An antibody Fv against MutT from Bacillales

The surface that this antibody Fv covered on its target, the DNA mismatch repair protein MutT from Bacillales, consisted mostly of loops and strands, with a small contribution from a helix. It mixed hydrophobic side chains with polar ones and with charges of both signs. All structures and binding outcomes described here were computed, and none was measured in an experiment.

Target sequence: MSKKSKTIIVAVKGVILYQGRILLIKRAAADSAGAGSWECAGGKIEFGESLEAALEREILEETGLAVTTKRILYAVTLLTDPARQVVIITYLCGALRDEVQLSEEHTDYRWCTVSDMNALLPPQIIADFTEHGIFELEGLLQ

Starting Fv: VH: QVQLVQSGAEVKKPGASVKVSCKASGYKFTYYDMHWVRQAPGQGLEWMGYIDPGLGFTKYNEKFKGKATMTSDTSASTAYMELSSLRSDDTAVYYCARISYPKGELDVYWGQGTTVTVSS VL: DIVMTQSPSTLSASVGDRVTITCKASQSIKKYLAWYQQKPGKAPKLLISDASKLQSGVPSRFSGSGSGTEFTLTISSLQPDDFATYFCQQDFTELLTFGQGTKLEIK

Predicted structure:
């Protein structure tokens, strides 16, 4: 990508709720954010996909879960470098079951309480969750 | 000891409405979806939708949008399903069901069913 | 929506017969299929989950098989208590769908 060519990428992420717990998954490979980072499942949309279909596809690929996209929780903009902007749209999702089958891109998973999330998530994500009321979602185990 | 106890049979005239209740006990009500399933006389099972009482989220089968309204009262551990503008072809048994997958294993509990009869 | 199609709609059989009921999904549902038995005036009873996992208390003459889009329920030696209606249900997604049912009748 040319330094003079600017791009906007749309990514979708799922806060997947099951029986009072939220699913986090652990990255296998490091990027600039650090090795083994815990995150929500999701990824980039493809041209022609709806946001919900992209999210459900990415979650299925990464976790083996078939989820339902329930509502938008928040959206944020990140500048990953001077020529690349990422718009991240985070959705609330529900799952029928908690049986996870990770892809090669992730090495671990955990169904987290609020306490677990504060212990595992990187500070940037904790700040986003705090600002947008994710820790205050109804029915979460503390 | 999960139990789902539904309200009693109802006889209604066309154009009326009916609200069926499903009182849950033996588990934490807000942690599980409550599904509703219809069975017309001599017919198969037809999924109507569910309510997630912890999130206040509902999902309807398209056939029942505008016809059925699912609500819950978390303080009473009770789910409700209301049918509006009743017609004779709404005559059916209506079941509530708790469907979940603890440790990936299907777990299902049915209410006893509520017969709704719509006649002139 | 994932459409579930059962066959046959009605099956006549005698005690001791081996019977097979099939269920076809409009798209892959992996192993995520349940079989239910229902008798008149009663709620459905879960027999099999995950295509082949027999539920506790269900007689071993019941078995299930299949994956992807085609599934079968087999009763190896029909007993009088088995005359009922049988439903398949996909549970791959939260938008659950049932097959239309198969009524198993005495010949």
């Amino acid at each position: 990508m040319s330094k003079k060519s600017k791009t906007i990428i749309v990514a979708v992420k799922g806060v997947i709720l099951y029986q009072g717990r939220i699913l986090l998954i652990k990255r296998a490979a490091a990027d600039s954010a650090g090795a083994g980072s815990w995150e929500c499942a999701g990824g980039k949309i493809e041209f022609g996909e709806s946001l919900e279909a992209a999210l459900e596809r990415e979650i299925l690929e990464e976790t083996g879960l078939a989820v339902t996209t329930k509502r938008i929780l928040y959206a944020v903009t990140l500048l990953t470098d001077p020529a690349r902007q990422v718009v991240i749209i985070t959705y609330l999702c529900g799952a029928l079951r908690d049986e996870v089958q990770l892809s090669e891109e992730h090495t671990d998973y955990r169904w987290c309480t609020v306490s677990d999330m504060n212990a595992l998530l990187p500070p940037q994500i904790i700040a986003d969750f705090t600002e947008h009321g994710i820790f205050e979602l109804e029915g979460l185990l503390q | 000891q999960v139990q789902l106890v539904q309200s009693g049979a109802e006889v209604k005239k066309p154009g009326a409405s009916v609200k069926v209740s499903c009182k849950a006990s033996g588990y934490k009500f807000t942690y599980y979806d409550m599904h509703w399933v219809r069975q017309a006389p001599g017919q198969g099972l037809e999924w109507m939708g569910y309510i997630d009482p912890g999130l206040g989220f509902t999902k309807y089968n398209e056939k029942f949008k505008g016809k059925a309204t699912m609500t819950s009262d978390t303080s009473a551990s009770t789910a409700y399903m209301e049918l509006s503008s009743l017609r004779s072809d709404d005559t059916a048994v209506y079941y509530c069901a708790r469907i979940s997958y603890p440790k990936g294993e299907l777990d299902v509990y049915w209410g006893q069913g509520t017969t709704v009869t719509v006649s002139s | 929506d994932i459409v579930m199609t059962q066959s046959p709609s009605t099956l006549s059989a005698s005690v001791g017969d081996r019977v097979t009921i099939t269920c076809k999904a409009s798209q892959s549902i992996k192993k995520y299929l349940a079989w239910y038995q229902q008798k008149p005036g009663k709620a459905p009873k879960l027999l099999i989950s995950d295509a082949s996992k027999l539920q506790s208390g269900v007689p071993s003459r019941f078995s299930g098989s299949g994956s992807g889009t085609e599934f079968t329920l087999t009763i190896s030696s029909l007993q009088p208590d088995d005359f009922a209606t049988y439903f398949c249900q996909q549970d791959f997604t939260e938008l659950l769908t049932f097959g239309q049912g198969t009524k198993l009748e005495i010949k």

Binder residues are marked HC for the heavy chain or LC for the light chain, and numbering is sequential along each chain, not by an antibody scheme. Each variant was compared with the parent, meaning the best design up to that point.

Mutation of L to Y at HC position 55, in CDR-H2, gave a variant that scored below the parent. Neither design could be placed reliably on the target, so no contacts explained why a larger, aromatic side chain fared worse. The leucine was kept.

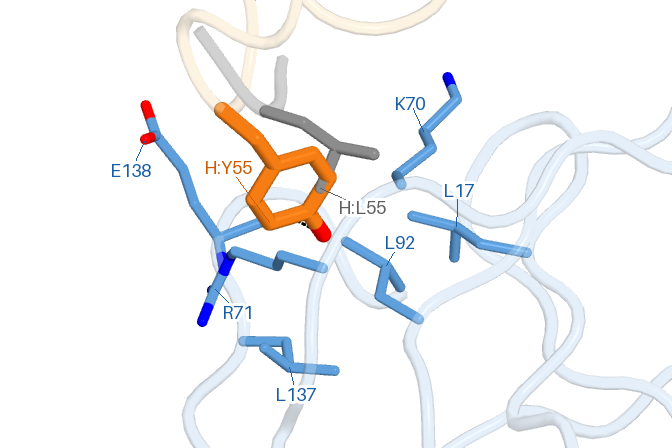
L to Y at HC position 55, with the old side chain in gray, the new one in orange and target residues, including K70, R71 and L92, in blue. These views use one predicted model apiece and draw its polar contacts as dashes; a bond that most other predictions lack is treated as absent in the text.

With K to R at LC position 30, in CDR-L1, the Fv was predicted to bind better. The parent had lacked a well-defined binding mode, whereas this variant settled on the target with the arginine hydrogen bonded to the backbone of target G64. Arginine keeps the positive charge of lysine but spreads its hydrogen bond donors over a flat guanidinium group, which may have suited the exposed backbone of this loop. The variant became the parent.

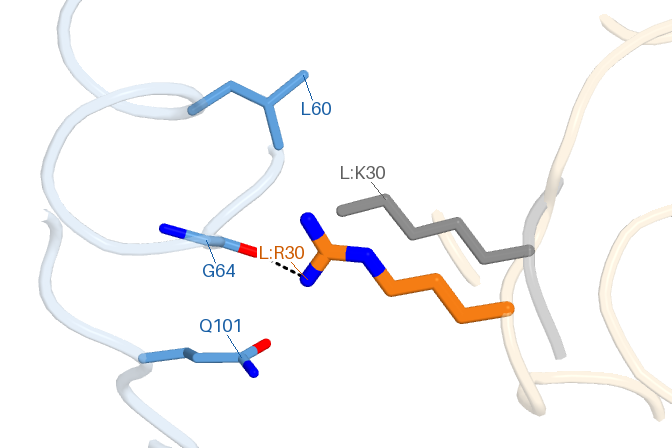
K to R at LC position 30, with target L60, G64 and Q101.

Changing K to T at HC position 28, in CDR-H1, was predicted to be harmless but brought no gain. Neither side chain made a lasting contact with the target, which probably explained why length and charge mattered so little. The mutation was not carried forward.

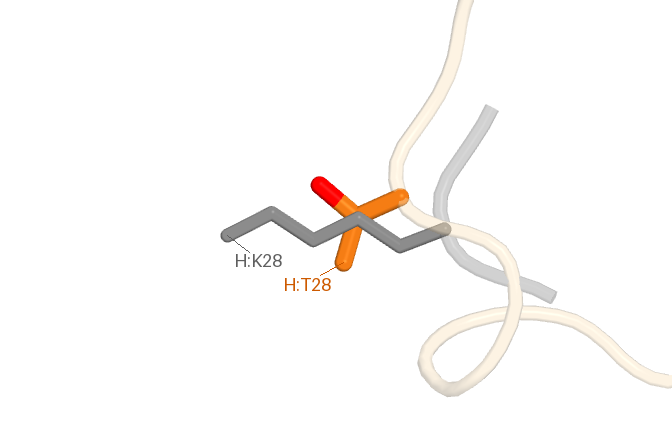
K to T at HC position 28, with no target residue near enough to be drawn.

When F was changed to D at HC position 57, in CDR-H2, the modelled interface deteriorated sharply. The phenylalanine had rested against target strand residues T68 and K70, and the variant had no dependable placement. An acid might seem a natural partner for lysine, but the stem of lysine and the methyl group of threonine offer nonpolar surface, which a short, charged aspartate probably could not cover.

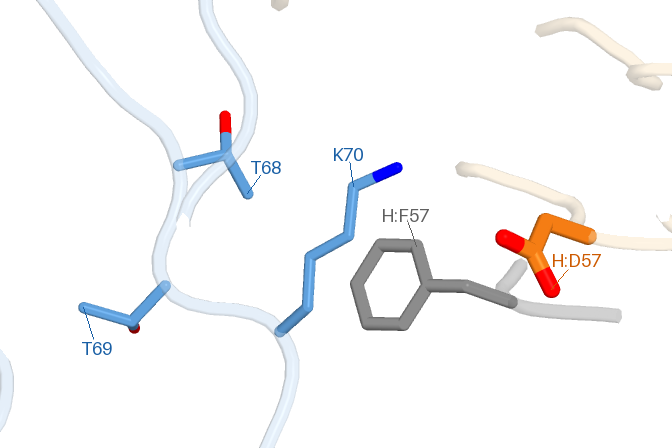
F to D at HC position 57, with target T68, T69 and K70.

The variant with F to Y at LC position 92, in CDR-L3, scored far below the parent. The original ring had lain against target A66, but with tyrosine the binding mode became uncertain. Since the only addition was a hydroxyl group, the site may have lacked either the room or a polar partner for it.

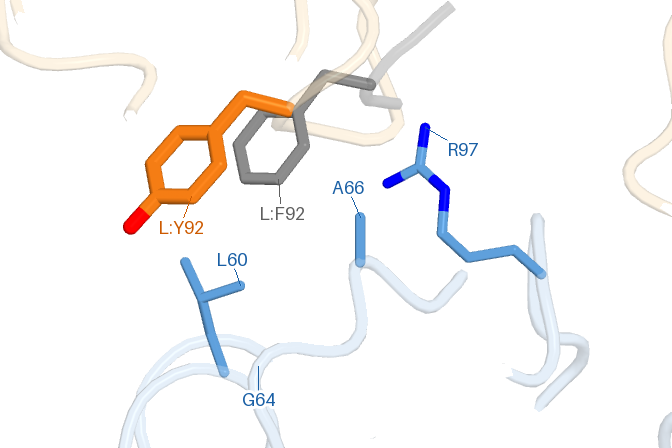
F to Y at LC position 92, with target L60, G64, A66 and R97.

Mutating Y to N at HC position 50, in CDR-H2, was predicted to be very harmful. The tyrosine had only grazed target T68 and K70, yet without it the Fv no longer docked convincingly. Such light contact did not account for so large a loss, although the ring may have supported neighboring binder residues.

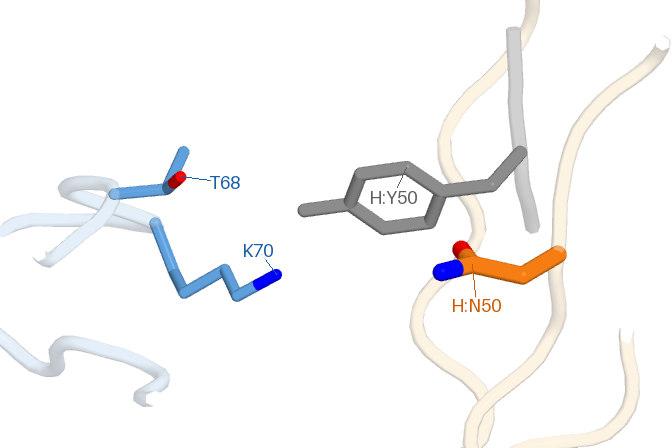
Y to N at HC position 50, with target T68 and K70.

An Fv carrying Y to I at LC position 32, in CDR-L1, was predicted to bind much worse. The tyrosine had packed against target R97 and hydrogen bonded to target E99, while the isoleucine variant gave no reliable complex. Isoleucine is hydrophobic, but it offers neither a flat face for arginine nor a hydroxyl for glutamate, and either loss could have mattered.

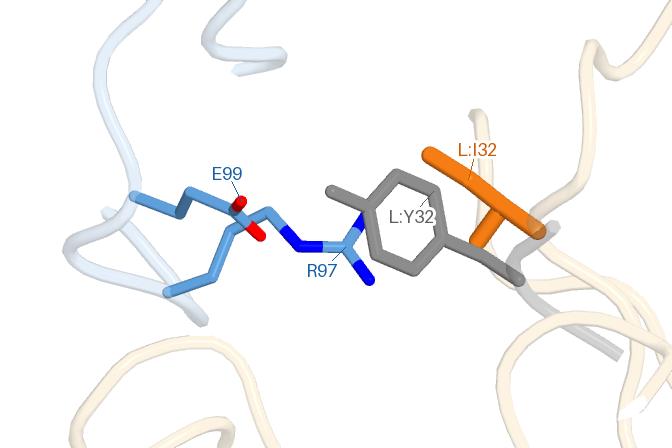
Y to I at LC position 32, with target R97 and E99.

At HC position 57, the mutation F to M scored far below the parent. The phenylalanine's packing against target T68 and K70 gave way to an unsettled placement. Because methionine is nonpolar, this suggested that hydrophobicity alone was insufficient and that the breadth and rigidity of the ring counted too.

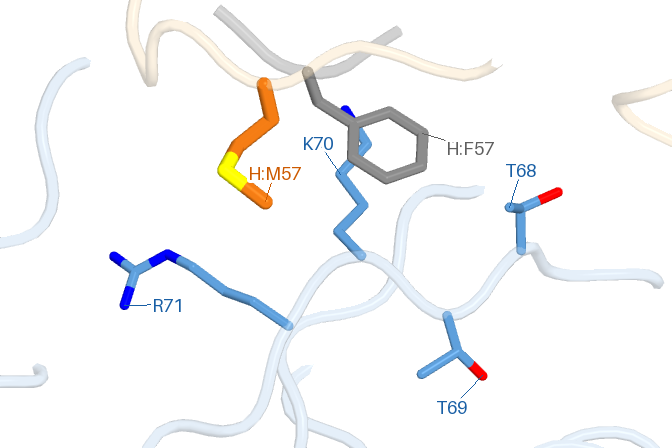
F to M at HC position 57, with target T68, T69, K70 and R71.

Changing F to Y at HC position 57 was predicted to be strongly harmful. Tyrosine preserved the ring that had met target T68 and K70, but the variant still had no clear binding mode. Together with aspartate and methionine, it pointed to a need for an aromatic ring without a polar tip, and phenylalanine stayed.

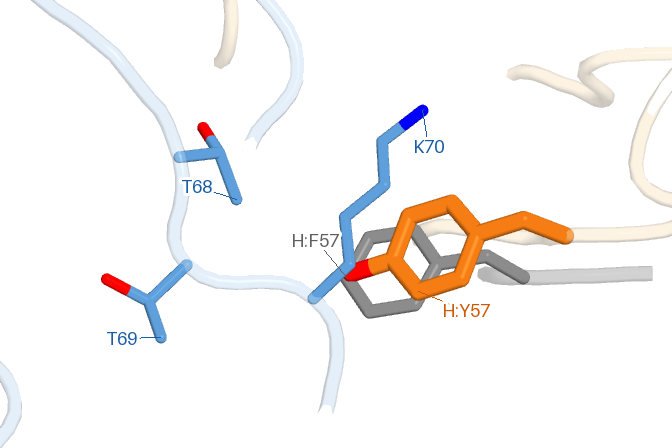
F to Y at HC position 57, with target T68, T69 and K70.

With Y to R at HC position 101, in CDR-H3, the modelled interface deteriorated greatly. The tyrosine had lain against target L96 and R97 and hydrogen bonded to R97, while its backbone bonded to target Y18. The arginine variant could not be positioned with confidence. One possibility was that its bulky guanidinium group fitted poorly beside the target's own arginine.

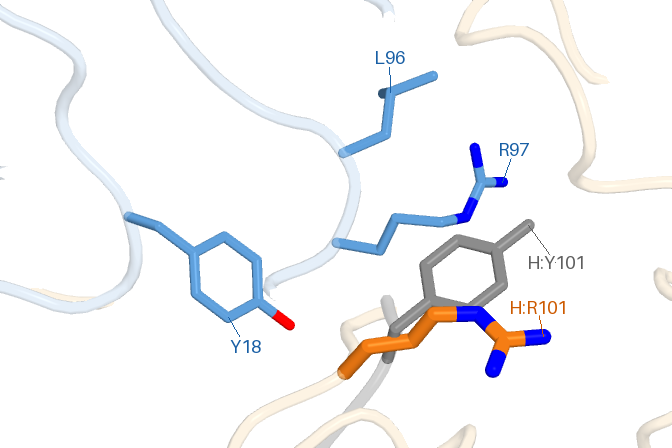
Y to R at HC position 101, with target Y18, L96 and R97.

The mutation Y to H at HC position 32, in CDR-H1, scored about level with the parent. The tyrosine had merely brushed target Q19, and the histidine held no persistent contact. Elsewhere, the backbone of HC Y101 gained a hydrogen bond to target Q19, and LC R30 came to rest against target Q101. These shifts brought no net benefit, so the parent was retained.

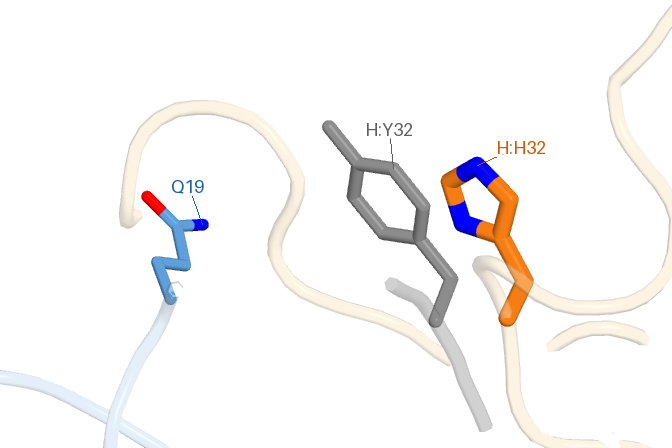
Y to H at HC position 32, with target Q19.

A variant with F to H at LC position 92 was predicted to bind far worse. The parent's ring had covered target A66, whereas the histidine left the complex poorly defined. A smaller, more polar ring was probably a weak match for the methyl group of alanine.

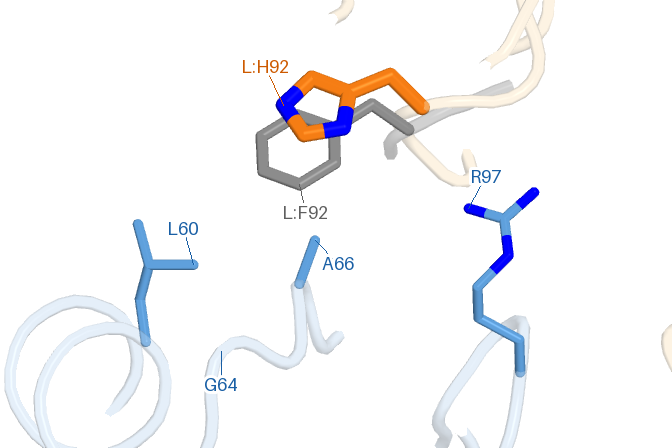
F to H at LC position 92, with target L60, G64, A66 and R97.

Mutation of F to W at LC position 92 made the modelled interface deteriorate severely. Tryptophan offered more surface than the phenylalanine on target A66, but no trustworthy placement emerged. The results with tyrosine, histidine and tryptophan together suggested a snug nonpolar site that tolerated neither extra bulk nor extra polarity.

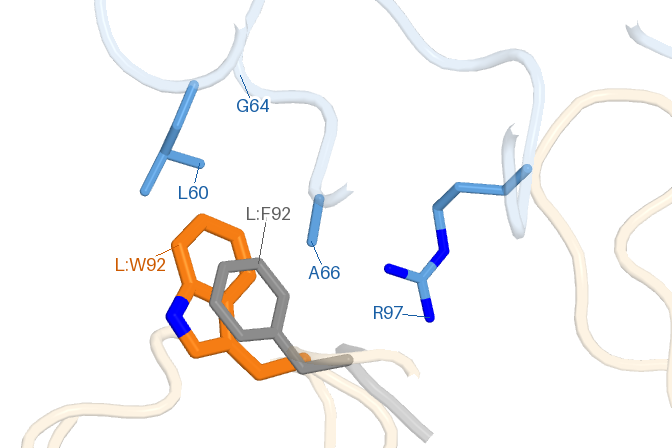
F to W at LC position 92, with target L60, G64, A66 and R97.

The variant with Y to K at HC position 101 scored far above the parent. Like the tyrosine, the lysine packed against target L96 and R97, but the hydrogen bonds to target Y18 and R97 gave way to a bond between its backbone and that of target L96. HC Y31 also gained packing against target Q19 and G139 and a hydrogen bond to the G139 backbone. In exchange, LC Y32 lost its hydrogen bond to target E99, and LC D91 lost its salt bridge to target R97.

Positive charge alone could not explain the gain, because arginine had done so poorly here. The slimmer lysine may have let CDR-H3 meet the target backbone and the Fv seat itself differently. This variant, which retained LC R30, became the parent.

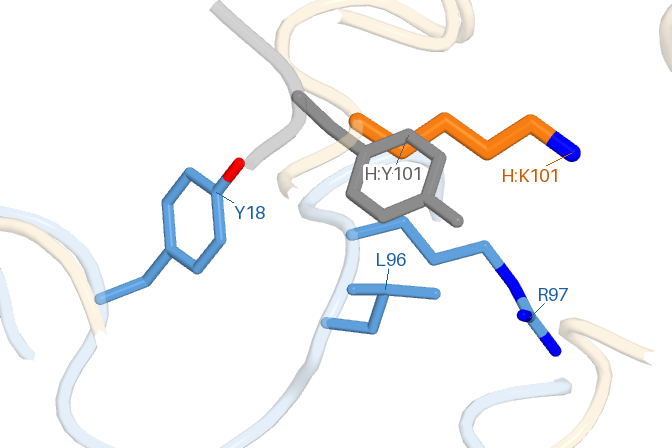
Y to K at HC position 101, with target Y18, L96 and R97.

When D was changed to T at LC position 91, in CDR-L3, the modelled interface improved. The aspartate had packed against target L96 and used its backbone to hydrogen bond to target R97, and the threonine kept only the backbone bond. Meanwhile, HC K101 gave up its packing against target L96 and formed a salt bridge with target E99. The aspartate had already lost its own salt bridge, so a neutral replacement may have removed a poorly compensated charge and freed the lysine to pair with the target. The mutation was kept.

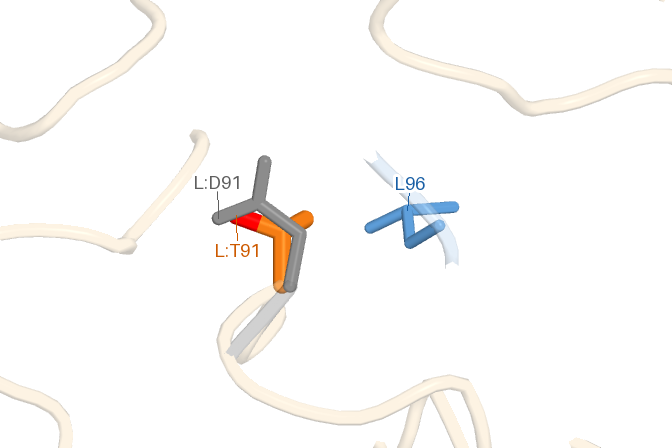
D to T at LC position 91, with target L96.

The best design therefore combined K to R at LC position 30, Y to K at HC position 101 and D to T at LC position 91. It was predicted to bind far better than the starting Fv, and its interface was modelled with confidence.

Final Fv: VH: QVQLVQSGAEVKKPGASVKVSCKASGYKFTYYDMHWVRQAPGQGLEWMGYIDPGLGFTKYNEKFKGKATMTSDTSASTAYMELSSLRSDDTAVYYCARISKPKGELDVYWGQGTTVTVSS VL: DIVMTQSPSTLSASVGDRVTITCKASQSIRKYLAWYQQKPGKAPKLLISDASKLQSGVPSRFSGSGSGTEFTLTISSLQPDDFATYFCQQTFTELLTFGQGTKLEIK

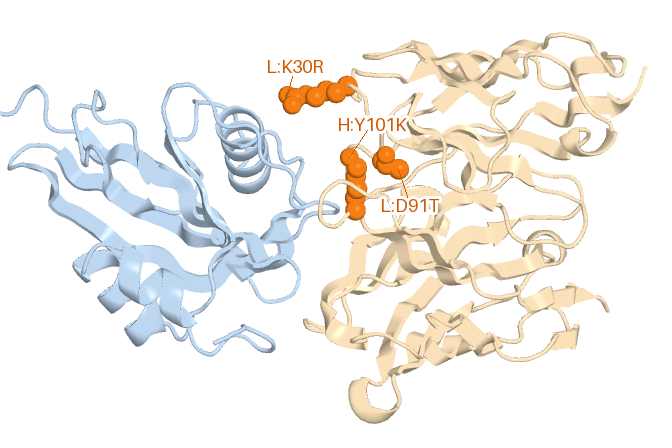
The whole final complex, with the target in pale blue, the binder in pale orange and the side chains that differ from the start as orange spheres.

Overall, the predictions favored a binder that gripped the target loop from A95 to E99 with both backbone and side chains. Lysine at HC 101 bonded to the backbone of target L96 and paired with E99, as did LC K31 with that same glutamate. Tyrosine at LC 32 lay against target R97, and the backbones of LC T91, LC F92 and HC K103 bonded to target R97 or D98. Neutral threonine was preferred to aspartate at LC 91, at least alongside HC K101. Arginine was favored at LC 30, although it held no steady contact in the final complex.

Around that loop, the predictions favored phenylalanine at LC 92, against target L60 and A66, and at HC 57, against target T68 and K70, along with tyrosine at HC 50 and leucine at HC 55. HC Y31 covered target Q19, G20 and G139, and HC D33 and D52 formed salt bridges with target K70, though these binder positions were never varied. The changes to avoid, as modelled, were replacing either phenylalanine, even with a close aromatic relative, removing the ring at LC 32 or HC 50, and treating arginine as interchangeable with lysine at HC 101.